A patch rich in carboxylates is a difficult surface to bind. Acidic side chains are well solvated, so a binder that covers them must replace their water with hydrogen bonds or opposite charges, while also fitting the few nonpolar groups between them. That is the problem at this helix-and-loop site on the hypervirulence associated protein TUDOR domain-containing protein, and our binder is a nanobody. All structures and binding effects here are computed predictions, not experimental findings.

Target, possibly a single domain of the protein: MSEEFKQGDKVEWKTSQGKTTGEVEKKLTSPTEIKGHHVAASKDHPEYLVKSEKTGKEAAHKPDALDKVEE

Starting nanobody: QVQLVETGGGLVQPGGSLRLSCTASGFDFSYYSMNWVRQAPGKGLEWLSRIKGEDGTTKYADSVKGRFTISRDNAKNTLYLQMNSLQPDDTAVYFCARNGLYATTNVKALASWGQGTQVTVSS

Numbering runs sequentially along each chain, not by an antibody scheme. Mutations are always in the binder and are made on the working design, the best so far.

## Design 1: A103S

Due to A103S, the predicted interaction is essentially undisturbed. Binder Ala103, in CDR3, only grazes target Asp64, and serine grazes both Asp64 and Asp67 without gaining a hydrogen bond. Its CDR3 neighbours pick up contacts with target Glu3 and Glu4, to no clear benefit. We keep the starting sequence.

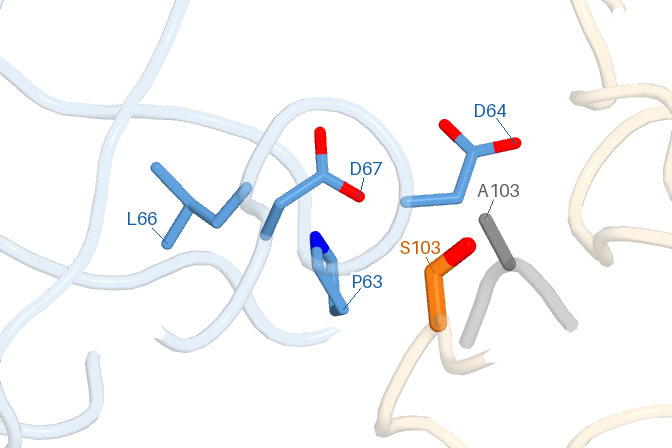
A103S beside target Asp64 and Asp67, with the old side chain in gray, the new one in orange and target residues in blue. The close-ups each come from a single predicted structure, whose polar contacts are dashed; the description keeps to bonds found in a majority of the models.

## Design 2: G53K

What G53K produces is much weaker predicted binding. Binder Gly53, in CDR2, hydrogen-bonds through its backbone to target Asp64, whereas the lysine variant cannot be placed reliably. A positive charge looks attractive near an acid, but this close backbone approach may leave no room for a long side chain.

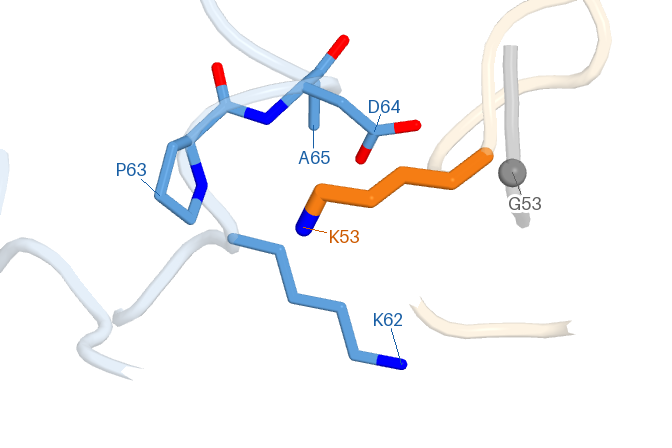
G53K laid onto the earlier design's pose, beside target Lys62, Pro63, Asp64 and Ala65.

## Design 3: Y102L

Y102L is predicted to improve binding greatly. Binder Tyr102, in CDR3, lies against target Glu3, Glu4, Phe5 and Pro63 and hydrogen-bonds to Tyr48. Leucine keeps only the Glu3 to Phe5 stretch, and binder Glu54 also loses its packing against target Lys62.

These losses do not explain the gain. Perhaps a compact aliphatic group fits the phenyl ring and the glutamate methylenes with less strain. Y102L joins the working design.

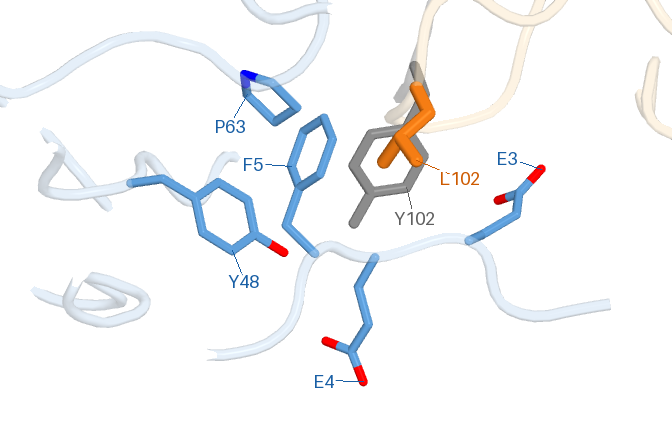
Y102L with target Glu3, Glu4, Phe5, Tyr48 and Pro63.

## Design 4: T57Y

Modelled binding strength for the T57Y variant seems far lower than for the working design. Binder Thr57, in CDR2, hydrogen-bonds to target Lys14, while tyrosine finds no lasting partner. Binder Ala103 also loses contact with target Asp64, although new contacts form with target Glu3, His45 and Pro46. The bulky ring may shift how the whole nanobody sits.

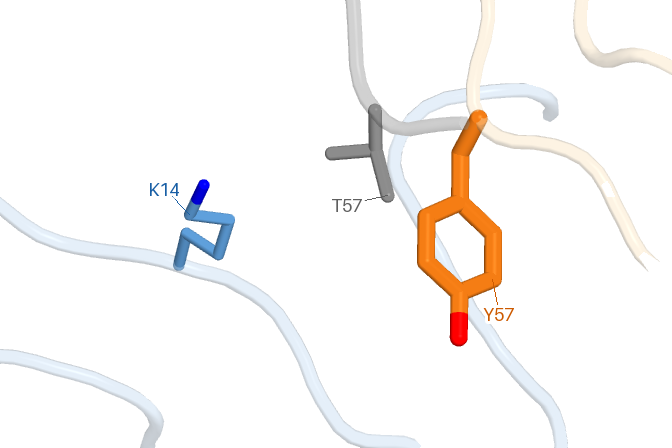
T57Y near target Lys14.

## Design 5: G53K

Due to G53K, now made in the Leu102 background, the predicted interaction is severely undermined. Glycine's backbone hydrogen bond to target Asp64 again gives way to a complex with no dependable geometry. Seeing this in both backgrounds suggests a problem local to CDR2.

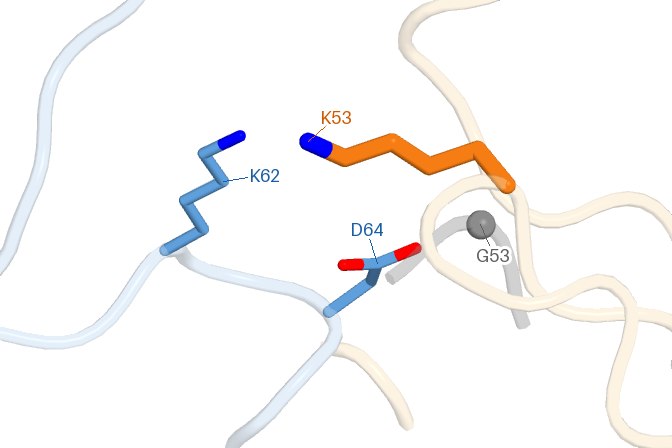
G53K with target Lys62 and Asp64.

## Design 6: S33H

What S33H produces, where the target is concerned, is far weaker computed binding. Binder Ser33, in CDR1, hydrogen-bonds to target Asp64 through both backbone and hydroxyl. The histidine variant has no trustworthy arrangement to inspect. An imidazole can donate a hydrogen bond too, but probably not from the place a small hydroxyl occupies.

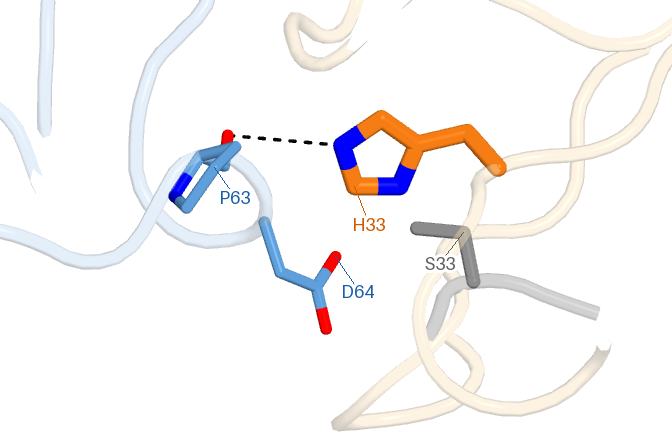
S33H with target Pro63 and Asp64.

## Design 7: Y31H and K52I

Together, Y31H and K52I are expected to impair binding severely. Binder Tyr31, in CDR1, rests against target His45, Lys62 and Pro63 and hydrogen-bonds to the Pro46 backbone. Binder Lys52, in CDR2, bonds to the backbone of target Asp64 and forms a salt bridge with Asp67.

The variant's placement is uncertain. Histidine has less reach than tyrosine, and isoleucine has no charge, so either change could be responsible.

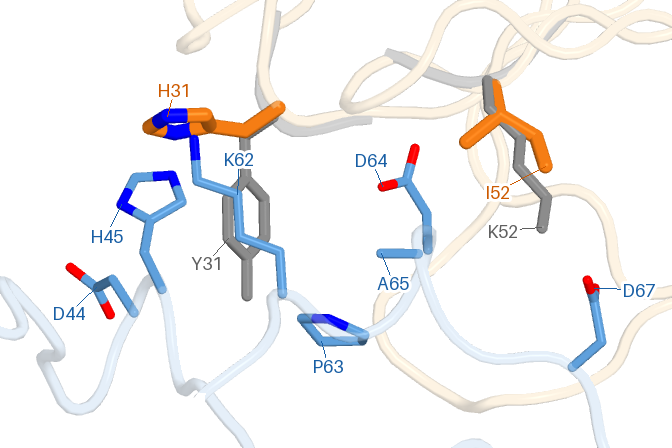
Y31H and K52I laid onto the earlier design's pose, near target His45, Lys62, Pro63, Asp64 and Asp67.

## Design 8: S33A and L102Y

Predicted binding strength with S33A and L102Y is far lower than for the working design. Alanine removes the hydroxyl that bonds to target Asp64, tyrosine replaces the leucine lying along target Glu3 to Phe5, and no reliable binding mode emerges. Notice that this sequence is simply the starting nanobody plus S33A, which suggests that the hydroxyl helps to position the binder.

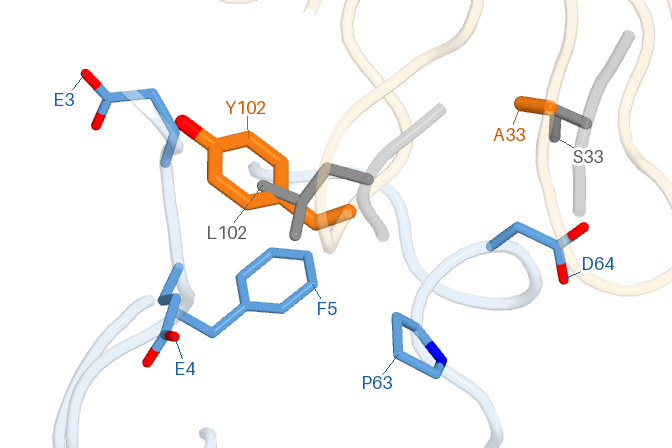
S33A and L102Y with target Glu3, Glu4, Phe5, Pro63 and Asp64.

## Design 9: K52Y and T57E

Due to K52Y and T57E, the modelled interaction is badly undermined. The original lysine pairs with target Asp67 and the threonine bonds to target Lys14, but the variant is too uncertainly docked to assign contacts. Glutamate could in principle pair with Lys14. However, both mutations make the binder more negative, which plausibly suits an acidic site poorly.

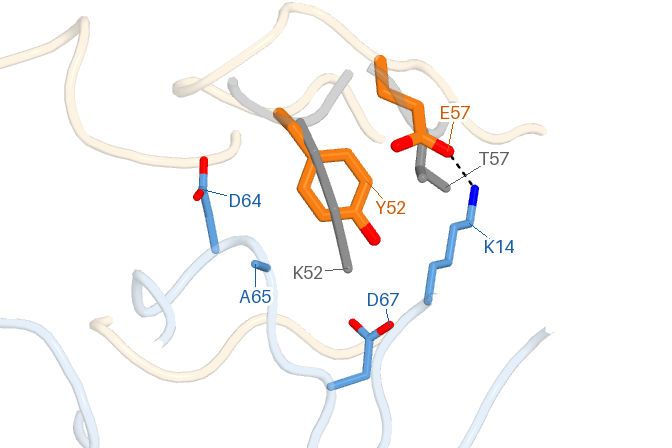
K52Y and T57E with target Lys14, Asp64, Ala65 and Asp67.

## Design 10: E54S and L101M

What E54S and L101M produce is tighter predicted binding. Binder Glu54, in CDR2, only skims the target in the working design. Serine nestles against target Lys62 and Ala65, hydrogen-bonds to Asp64 through backbone and hydroxyl, and bonds to the Ala65 backbone. In CDR3, Met101 keeps leucine's contacts with target Pro46 and Pro63 and adds a backbone-to-backbone bond with Asp64.

The gain comes although binder Thr57 loses its bond to target Lys14 and binder Asn106 leaves target Met1. Swapping a carboxylate for a donor beside Asp64 makes chemical sense, but we cannot divide the credit. Both mutations join Y102L in the working design.

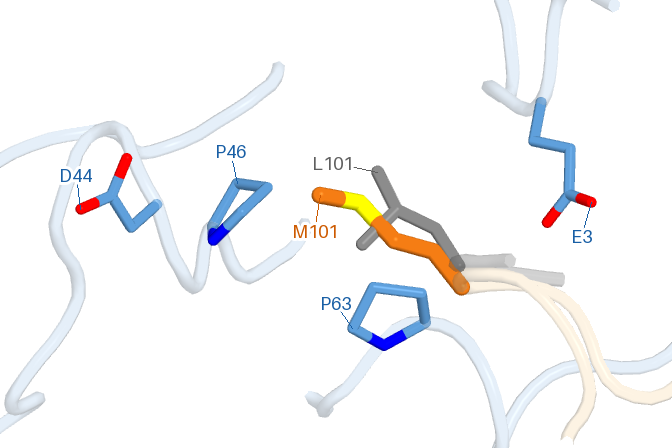
L101M with target Glu3, Asp44, Pro46 and Pro63.

## Design 11: S54D and T57S

S54D with T57S is predicted to impair binding sharply. Aspartate keeps the backbone bond to target Asp64 but loses serine's side-chain bonds, and binder Met101 and Ala103 also lose their hold on Asp64. Binder position 57 merely brushes target Lys14 before and after. Repulsion between neighbouring carboxylates is the likelier cause, though neither mutation is tested alone.

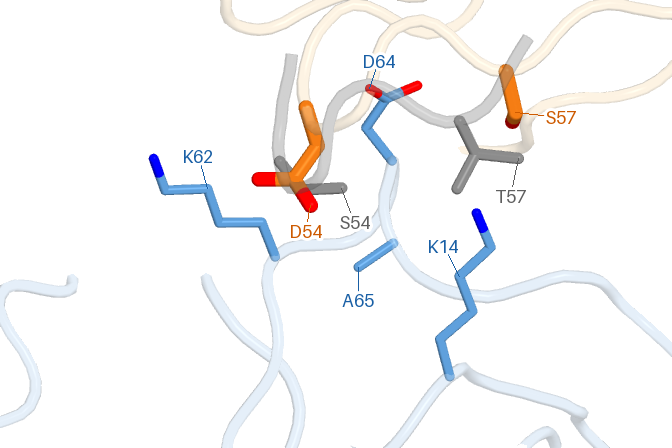
S54D and T57S with target Lys14, Lys62, Asp64 and Ala65.

## Design 12: S33A

Computed binding strength for the S33A variant seems far lower than for the working design. Alanine retains the backbone bond to target Asp64, but the side-chain bond disappears, as does binder Met101's backbone bond to the same residue. Since only a hydroxyl is removed, we infer that this group supports the wider network around Asp64.

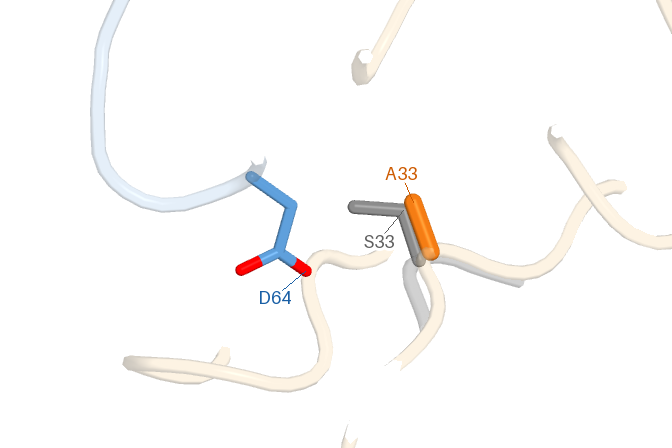
S33A beside target Asp64.

## Design 13: Y31W and S54E

Due to Y31W and S54E, the predicted interaction is strongly undermined. Tryptophan covers target His45, Pro46, Lys62 and Pro63 but lacks tyrosine's bond to the Pro46 backbone. Glutamate trades serine's hydrogen bonds for a salt bridge with target Lys62.

Binder Met101 and Ala103 lose their contacts with target Asp64, and Met101 engages target Glu3 and Glu4 instead. Whichever mutation matters more, the new contacts apparently cannot replace the old ones.

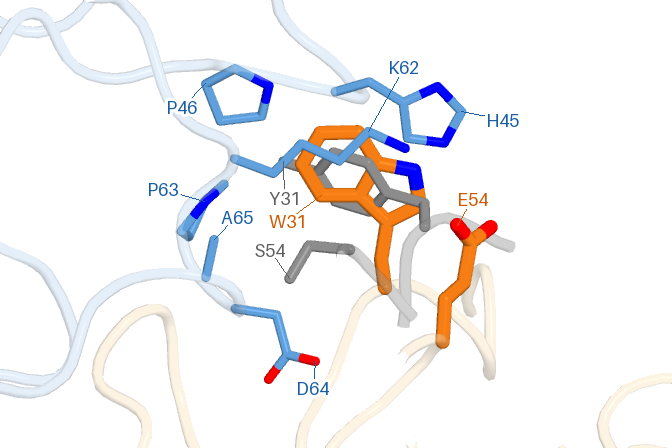
Y31W and S54E with target His45, Pro46, Lys62, Pro63, Asp64 and Ala65.

## Design 14: S33A and L102Y

What S33A and L102Y produce in the current working design is much weaker modelled binding. Alanine scarcely reaches target Asp64, while tyrosine adds target Pro63 to leucine's contacts. Binder Thr57 regains its bond to target Lys14, but Ser54 loses its packing against target Lys62 and its bond to Ala65, and Met101 loses its bond to target Asp64. S33A alone is already costly, so tyrosine's share is unclear.

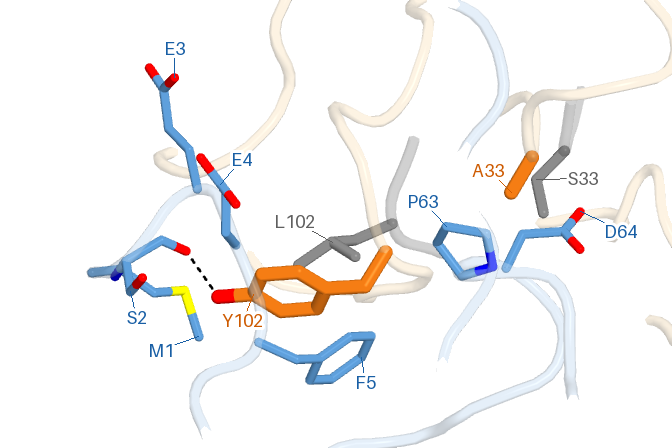
S33A and L102Y with target Met1 through Phe5, Pro63 and Asp64.

## Design 15: L102Y and K108A

L102Y with K108A is expected to impair binding. Tyrosine regains target Pro63 and the hydrogen bond to Tyr48, while target His45 loses contact with binder Asp28 and bonds to binder Tyr32. Position 108, in CDR3, has no persistent target contact as lysine or alanine. The result agrees with a preference for leucine at 102, though removing a positive charge near an acidic target may also matter.

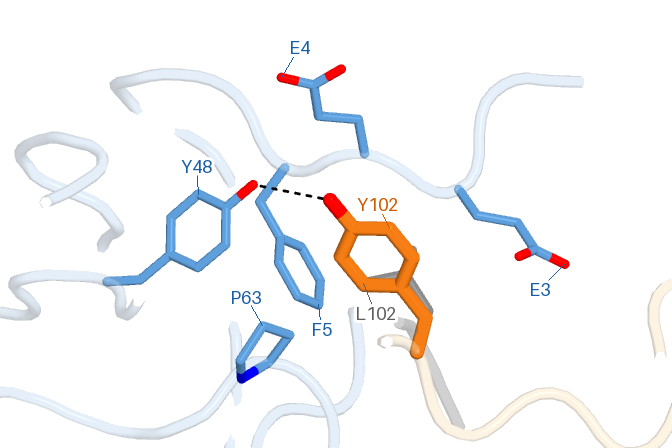
L102Y with target Glu3, Glu4, Phe5, Tyr48 and Pro63.

## Design 16: S54I and L102Y

Predicted binding strength with S54I and L102Y falls far below that of the working design. Isoleucine cannot make serine's side-chain bonds to target Asp64 and Ala65, and tyrosine again replaces the leucine along target Glu3 to Phe5. No convincing placement is found, so a poor fit of the branched, nonpolar group beside Asp64 remains only a plausible contributor.

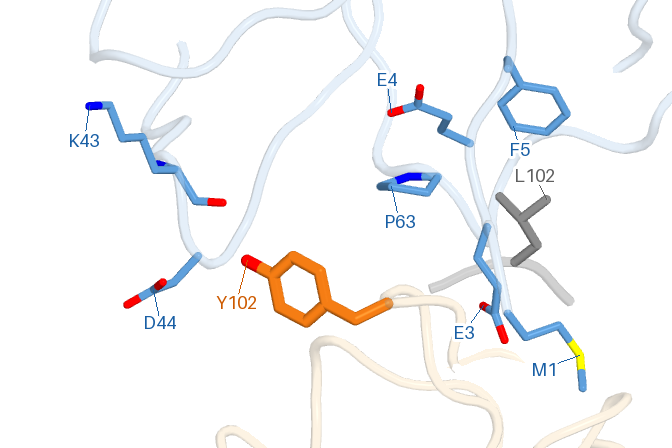
L102Y laid onto the earlier design's pose, near target Glu3, Glu4, Phe5, Lys43, Asp44 and Pro63.

## What this target asks of a binder

The best design carries E54S, L101M and Y102L. It is predicted to bind far better than the start, with moderate confidence in the modelled interface.

Final nanobody: QVQLVETGGGLVQPGGSLRLSCTASGFDFSYYSMNWVRQAPGKGLEWLSRIKGSDGTTKYADSVKGRFTISRDNAKNTLYLQMNSLQPDDTAVYFCARNGMLATTNVKALASWGQGTQVTVSS

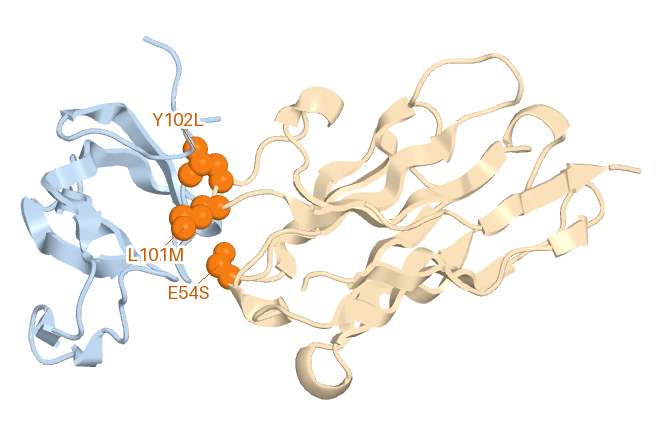
The final complex, with the target in pale blue, the binder in pale orange and side chains that differ from the start as orange spheres.

The predictions favor surrounding target Asp64 with hydrogen bonds from small binder residues: serine at 33, glycine at 53 and serine at 54. Binder Lys52 adds a positive charge for target Asp67. Around this polar centre, they favor tyrosine at 31 against target His45, Lys62 and Pro63, and leucine over tyrosine at 102 along target Glu3 to Phe5. Methionine at 101, supported only together with Ser54, covers target Pro46 and Pro63.

They argue against bulky residues at binder positions 33, 53 and 57, and against removing the Ser33 hydroxyl. On the evidence of paired mutations, they also disfavor replacing Tyr31 or Lys52, or putting an acidic or branched nonpolar side chain at 54.